Student: Which surface does this nanobody cover on its target, a coenzyme Q-binding COQ10 START domain protein?

Target: MSTVQESIEVEVPLSTAYNQWTQFEDFPRFMEGVEQVTQVDERHNHWRTKVAGVTREFDTEIVDQLPDHKIAWRTLGGEVRQMGVVTFEPLDEARTQVRLAIDFEPDGVAEKAADAMGLVDRRVKGDLKRFKSFVEERGVAEGGWRGRITPGS

Starting nanobody: QVQLQESGGGLVQAGGSLRLSCAASGRIDDNYTMGWFRQAPGTEREFVAAIYWSSGAAYYADSVKGRFTISIDKAKNTVYLQMNSLKPEDTAVYYCAAPSVYSVSVENYYWGQGTQVTVSS

Tutor: Mostly strands, with CDR2 near the target's His69 and Glu89, and CDR3 across Val85 and Arg99. Numbering is sequential along each chain, not an antibody scheme. All structures and outcomes here are computed, not measured, and real binding may differ.

Student: The binder's CDR3 Ser103 grazes the target's Lys70 and Val85. Should I prioritize Ser103Asp?

Tutor: No, predicted binding falls sharply. No reliable pose emerges, so the cause is unclear.

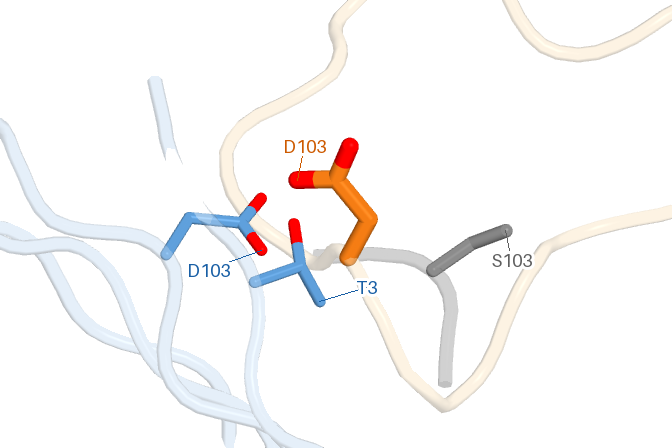
Ser103Asp overlaid on the earlier pose near target Thr3 and Asp103, with the old side chain gray, the new orange and the target blue. The close-ups each come from a single predicted structure, whose polar contacts are dashed; the text goes by what most predictions agree on, which may be fewer bonds.

Student: Binder Ala57 rests on target Pro90, and binder Tyr102 on Gln5, Arg99, Leu100 and Ala101. Verdict on Ala57Thr with Tyr102Thr?

Tutor: Strongly detrimental in the model, which finds no convincing placement. Losing the broad ring may hurt, but either substitution could be responsible.

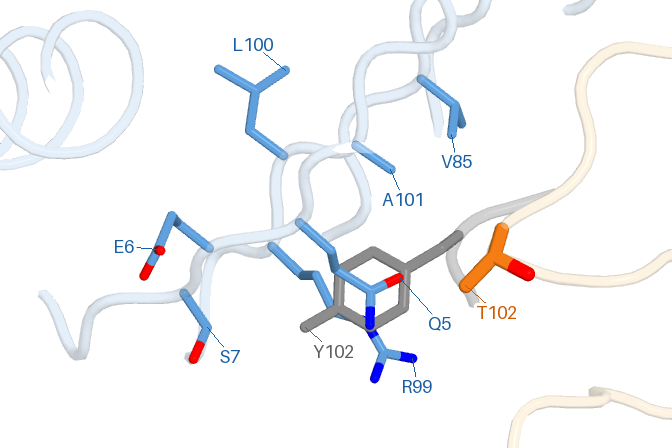
Tyr102Thr with target Gln5, Arg99, Leu100 and Ala101.

Student: I can only afford improvements. Does Ala57Pro with Tyr59Met qualify? In CDR2, these touch target Pro90 and His69 respectively.

Tutor: It doesn't; expected binding drops steeply, and the pose is uncertain. Proline might distort the loop, though it isn't tested alone.

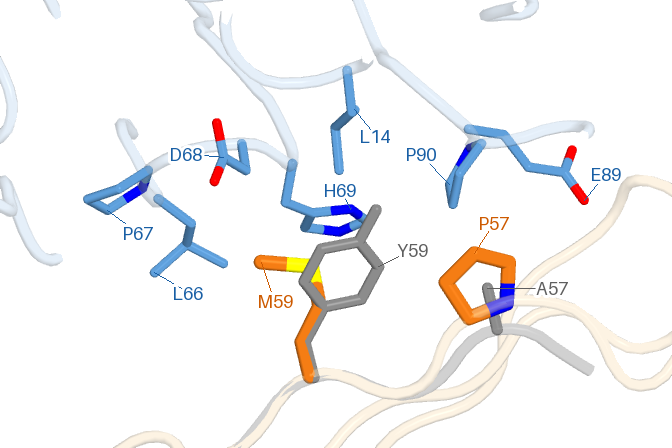
Ala57Pro and Tyr59Met overlaid on the earlier pose near target His69 and Pro90.

Student: Rate Pro99Tyr with Ser103Gly. In CDR3, Pro99 has no lasting contact, while Ser103 brushes target Lys70 and Val85.

Tutor: Positive for predicted affinity, so this mutant becomes the working design. Binder Tyr99 hydrogen-bonds to target His69, and the backbone of binder Val101 to Thr87. Gly103 still only grazes. The new bonds may explain the gain, but the substitutions share the credit.

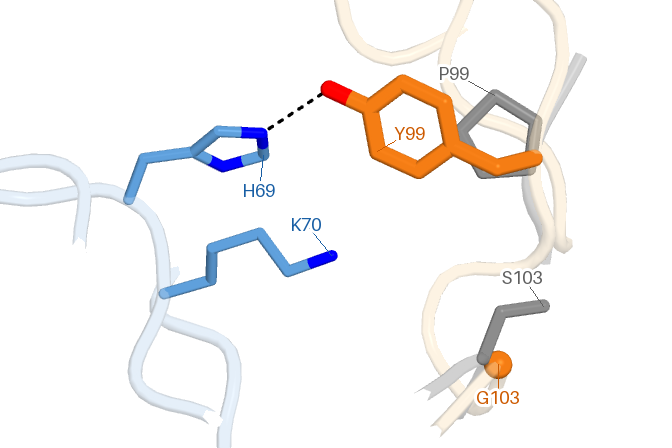
Pro99Tyr and Ser103Gly with target His69 and Lys70.

Student: CDR2's Tyr52 lies against target His69, Phe88 and Glu89, hydrogen-bonding to His69 and the Phe88 backbone. Is Tyr52Trp a help or a hindrance?

Tutor: A major predicted hindrance. Tryptophan reaches target Pro90 but loses both bonds, and the one to Thr87 also goes. Here, extra surface apparently cannot replace them.

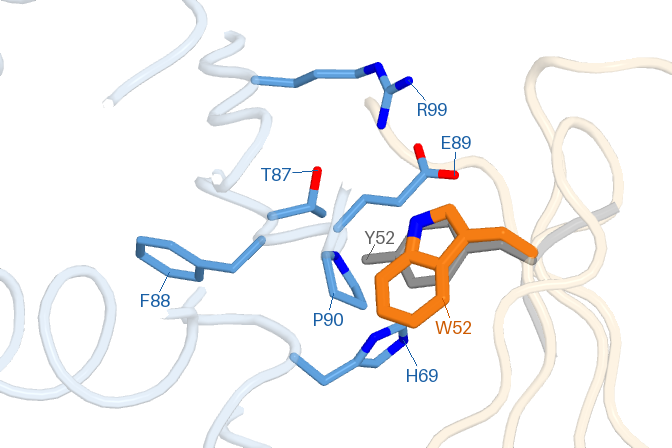
Tyr52Trp with target His69, Phe88, Glu89 and Pro90.

Student: Should I prioritize Tyr102Trp? That CDR3 ring covers target Gln5, Arg99, Leu100 and Ala101.

Tutor: Yes, modelled binding rises, and we keep it. Tryptophan lies on target Gln5, Glu6 and Arg99. Its larger face may suit those long side chains, outweighing the lost Thr87 bond.

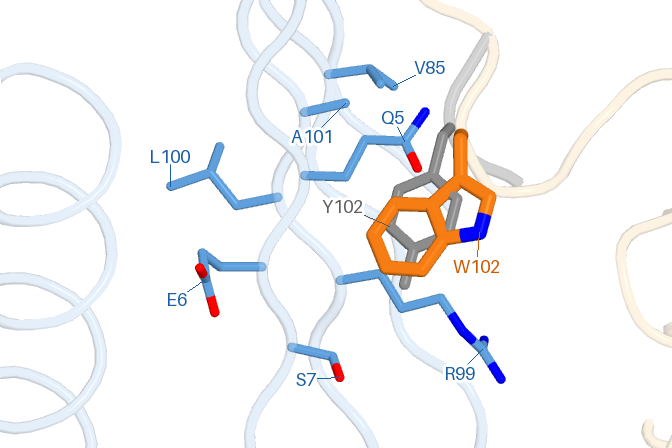
Tyr102Trp with target Gln5, Glu6 and Arg99.

Student: Verdict on Thr33Ser, Tyr52Thr and Val101Tyr together? CDR1's Thr33 skims target His69, Tyr52 bonds to His69 and Phe88, and Val101 touches Arg99.

Tutor: Highly detrimental by prediction, with no dependable pose. Removing the binder's ring at 52 is one suspect among the three.

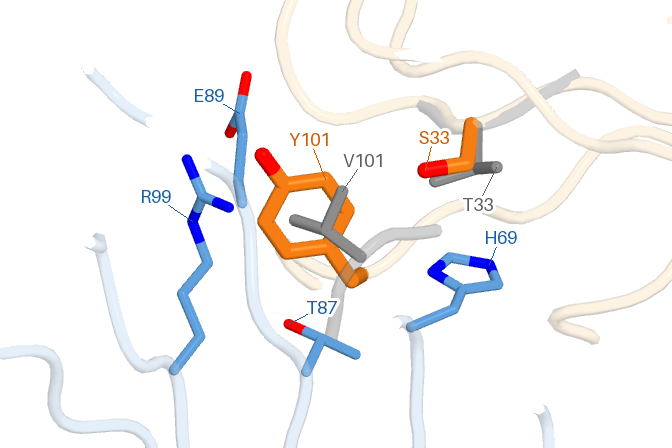
Val101Tyr and Thr33Ser overlaid on the earlier pose near target His69 and Arg99.

Student: Binder Tyr59 now touches target Leu14, Asp68 and His69, and bonds to the Phe88 backbone. Does Tyr59Thr earn a place in my budget?

Tutor: It doesn't; predicted binding is flat, so Tyr59 stays. Threonine keeps only Asp68, but binder Phe37 meets target Leu66, and binder Phe47 and Ala50 meet His69, perhaps compensating.

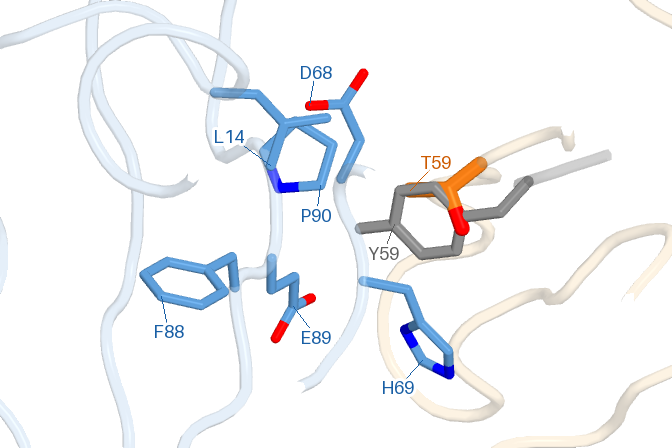
Tyr59Thr with target Leu14, Asp68, His69 and Phe88.

Student: Rate Tyr52Trp, Ser55Asn and Ser100Asn together. Tyr52 bonds to target His69 and Phe88, Ser55 to Glu89, and Ser100 has no stable partner.

Tutor: Null, most likely, for computed affinity, so none is kept. Trp52 packs without hydrogen bonds, Asn55 bonds to the target's Pro90 backbone, and Asn100 stays unengaged. Gains and losses may cancel.

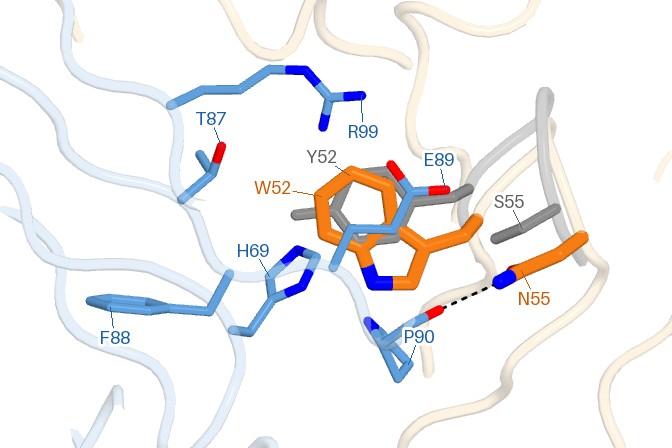
Tyr52Trp and Ser55Asn with target His69, Phe88, Glu89 and Pro90.

Student: Would Tyr52Trp, Tyr59Thr and Gly103Asp together help or hinder? Both tyrosines touch target His69 and bond to Phe88, while Gly103 grazes Lys70 and Val85.

Tutor: A predicted help, and all three enter the working design. Trp52 now bonds to the target's Phe88 backbone, Thr59 bonds to His69, and the Thr87 bond returns. Binder Asp103 merely brushes Val85. Perhaps the smaller residue at 59 lets tryptophan settle, but no single substitution can claim the gain.

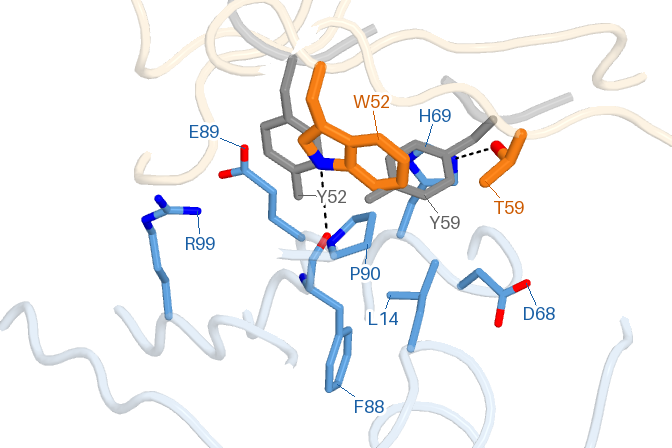
Tyr52Trp and Tyr59Thr with target His69, Phe88 and Pro90.

Student: Trp52 spans target His69 and Phe88 through Pro90, and CDR3's Asn108 bonds to Lys70. Should I prioritize Trp52Asp with Asn108Phe?

Tutor: No, expected binding plunges, leaving no trustworthy pose. Aspartate near target Glu89 could be repelled, and phenylalanine's side chain cannot hydrogen-bond.

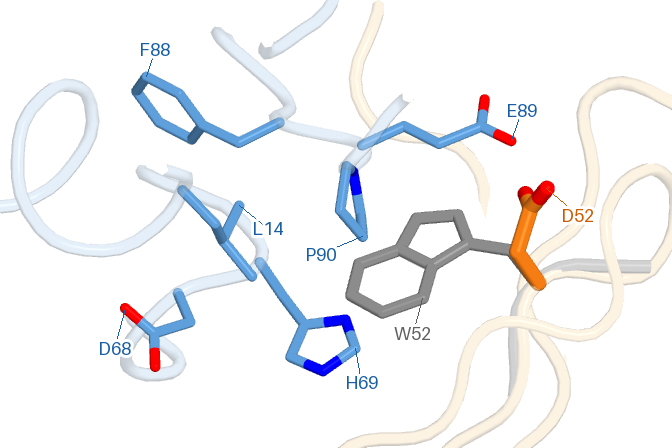
Trp52Asp overlaid on the earlier pose near target His69, Phe88 and Glu89.

Student: From those same contacts, verdict on Trp52Tyr with Asn108Asp?

Tutor: Detrimental in the model. Tyr52 bonds to target His69 and Phe88, but Asp108 fails to hold Lys70 despite its opposite charge. Binder Thr59 and Val101 lose their bonds too, so the damage may be distributed.

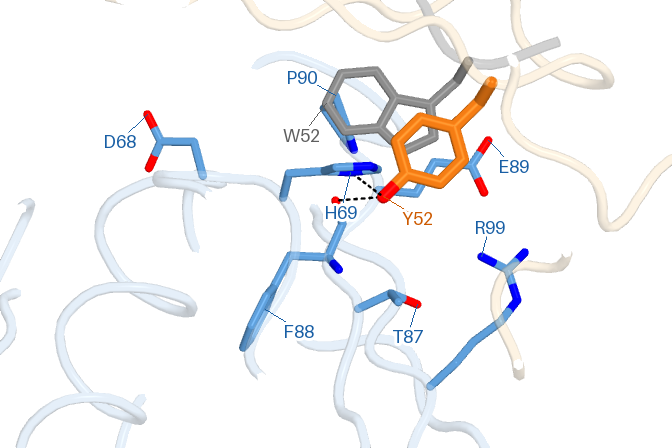
Trp52Tyr with target His69, Phe88 and Glu89.

Student: CDR3's Val104 sits on target Gly84, Val85, Ala101 and Asp103, and Asn108 holds Lys70. Does Val104Asp with Asn108Tyr qualify for funding?

Tutor: It doesn't; predicted binding goes far down. Binder Asp104 approaches the target's Asp103, and Tyr108 finds no steady partner. Charge repulsion on a largely nonpolar patch and the lost bond could both contribute.

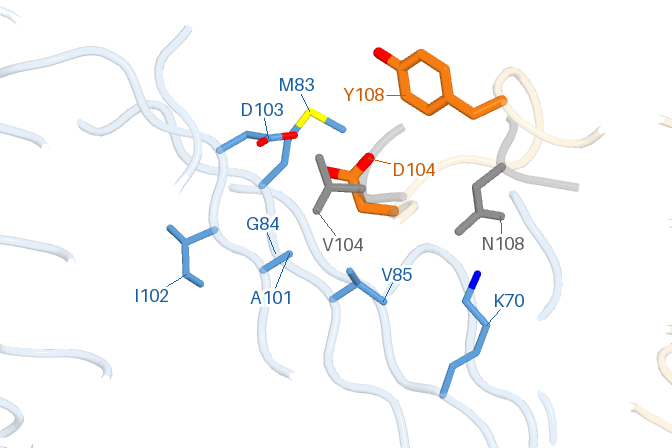
Val104Asp and Asn108Tyr with target Lys70, Val85 and Asp103.

Student: Rate Ser55Tyr. This CDR2 serine now only skims target Glu89 and Pro90.

Tutor: Strongly negative for predicted affinity. Tyrosine hardly touches Glu89, while binder Trp52, Ser54 and Thr59 lose their bonds to Phe88, Glu89 and His69. Its bulk probably shifts the loop.

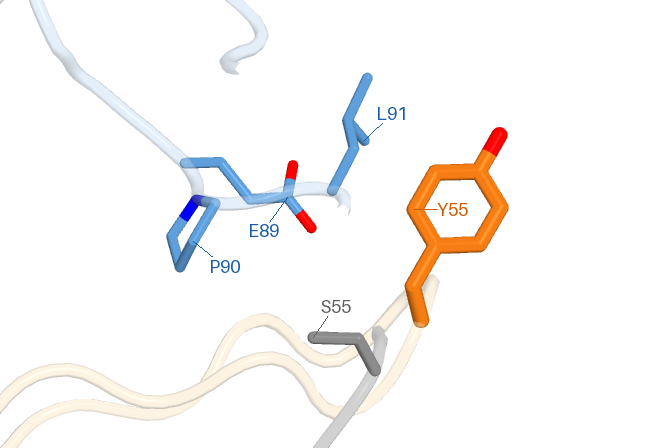
Ser55Tyr with target Glu89, Pro90 and Leu91.

Student: Binder Ala57 lightly touches target Pro90. Is Ala57Phe a help or a hindrance?

Tutor: A large hindrance, the model suggests. The ring does lie against Pro90, but binder Asn108 lets go of Lys70. The local contacts don't explain so large a drop.

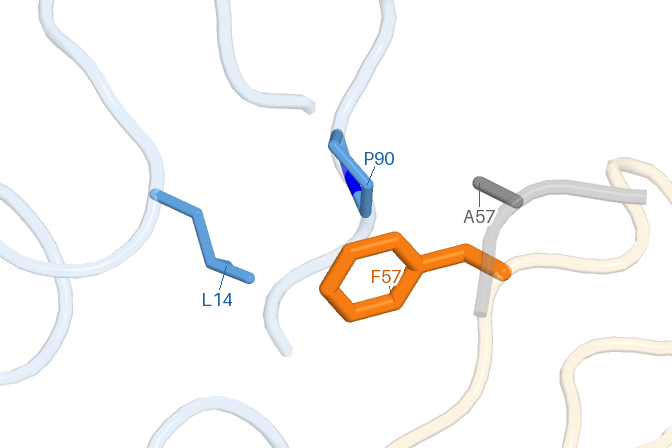
Ala57Phe with target Leu14 and Pro90.

Student: Should I prioritize Ser55Asn, given the serine's faint contact with target Glu89 and Pro90?

Tutor: Yes, predicted binding rises, and it joins the working design. Asparagine hydrogen-bonds to the target's Pro90 backbone, probably because its amide reaches farther than serine's hydroxyl without a ring's bulk.

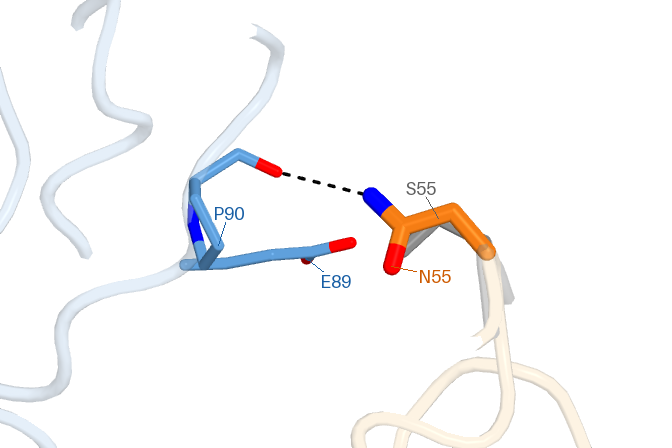
Ser55Asn with target Glu89 and Pro90.

Student: Verdict on Tyr99Leu with Glu107Leu in CDR3? Tyr99 bonds to target His69 and leans on Lys70, while Glu107 grazes Pro151.

Tutor: Severely detrimental by prediction, with no credible pose. Leucine lacks tyrosine's bonding hydroxyl, though the change at 107 may also matter.

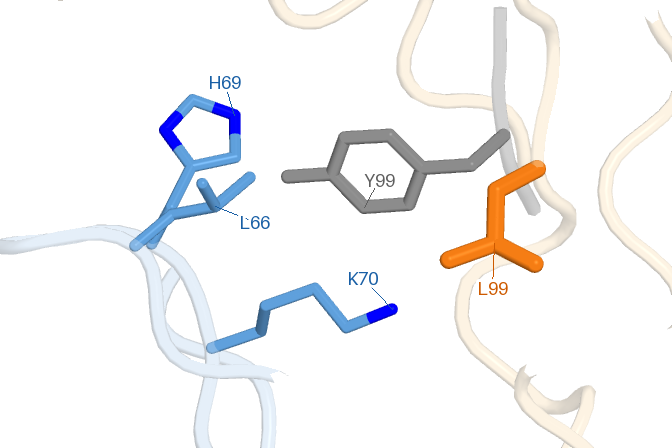
Tyr99Leu with target Leu66, His69 and Lys70.

Student: Which design comes out best?

Tutor: The one carrying Tyr52Trp, Ser55Asn, Tyr59Thr, Pro99Tyr, Tyr102Trp and Ser103Asp. It is predicted to bind far better than the start, with a confidently modelled interface.

Final nanobody: QVQLQESGGGLVQAGGSLRLSCAASGRIDDNYTMGWFRQAPGTEREFVAAIWWSNGAATYADSVKGRFTISIDKAKNTVYLQMNSLKPEDTAVYYCAAYSVWDVSVENYYWGQGTQVTVSS

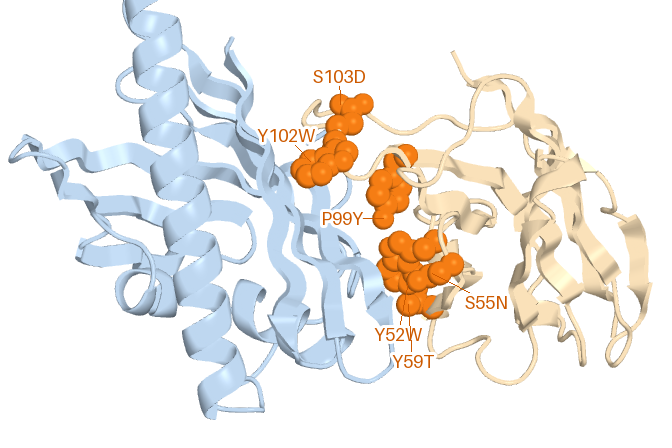
The final complex, with the target pale blue, the binder pale orange and side chains differing from the start as orange spheres.

Student: So what does this target want from a binder?

Tutor: In CDR2, the predictions favor an aromatic residue at 52 that bonds to the target's Phe88 backbone, with tryptophan succeeding alongside binder Thr59 and Asp103. They favor modest polar side chains nearby: Ser54 for target Glu89, Asn55 for Pro90 and Thr59 for His69.

In CDR3, they favor Tyr99 against target His69 and Lys70, Val101 on Thr87, Trp102 over Gln5, Glu6 and Arg99, nonpolar Val104 by Val85, and Asn108 bonding to Lys70.

They disfavor bulky rings at binder 55 and 57, and mutants that shrink the aromatics at 52, 99 or 102 or put an acid at 104 also fare poorly, though always with other substitutions present. Context matters: binder Trp52 and Asp103 each do badly when introduced alone, yet both belong to the best predicted design.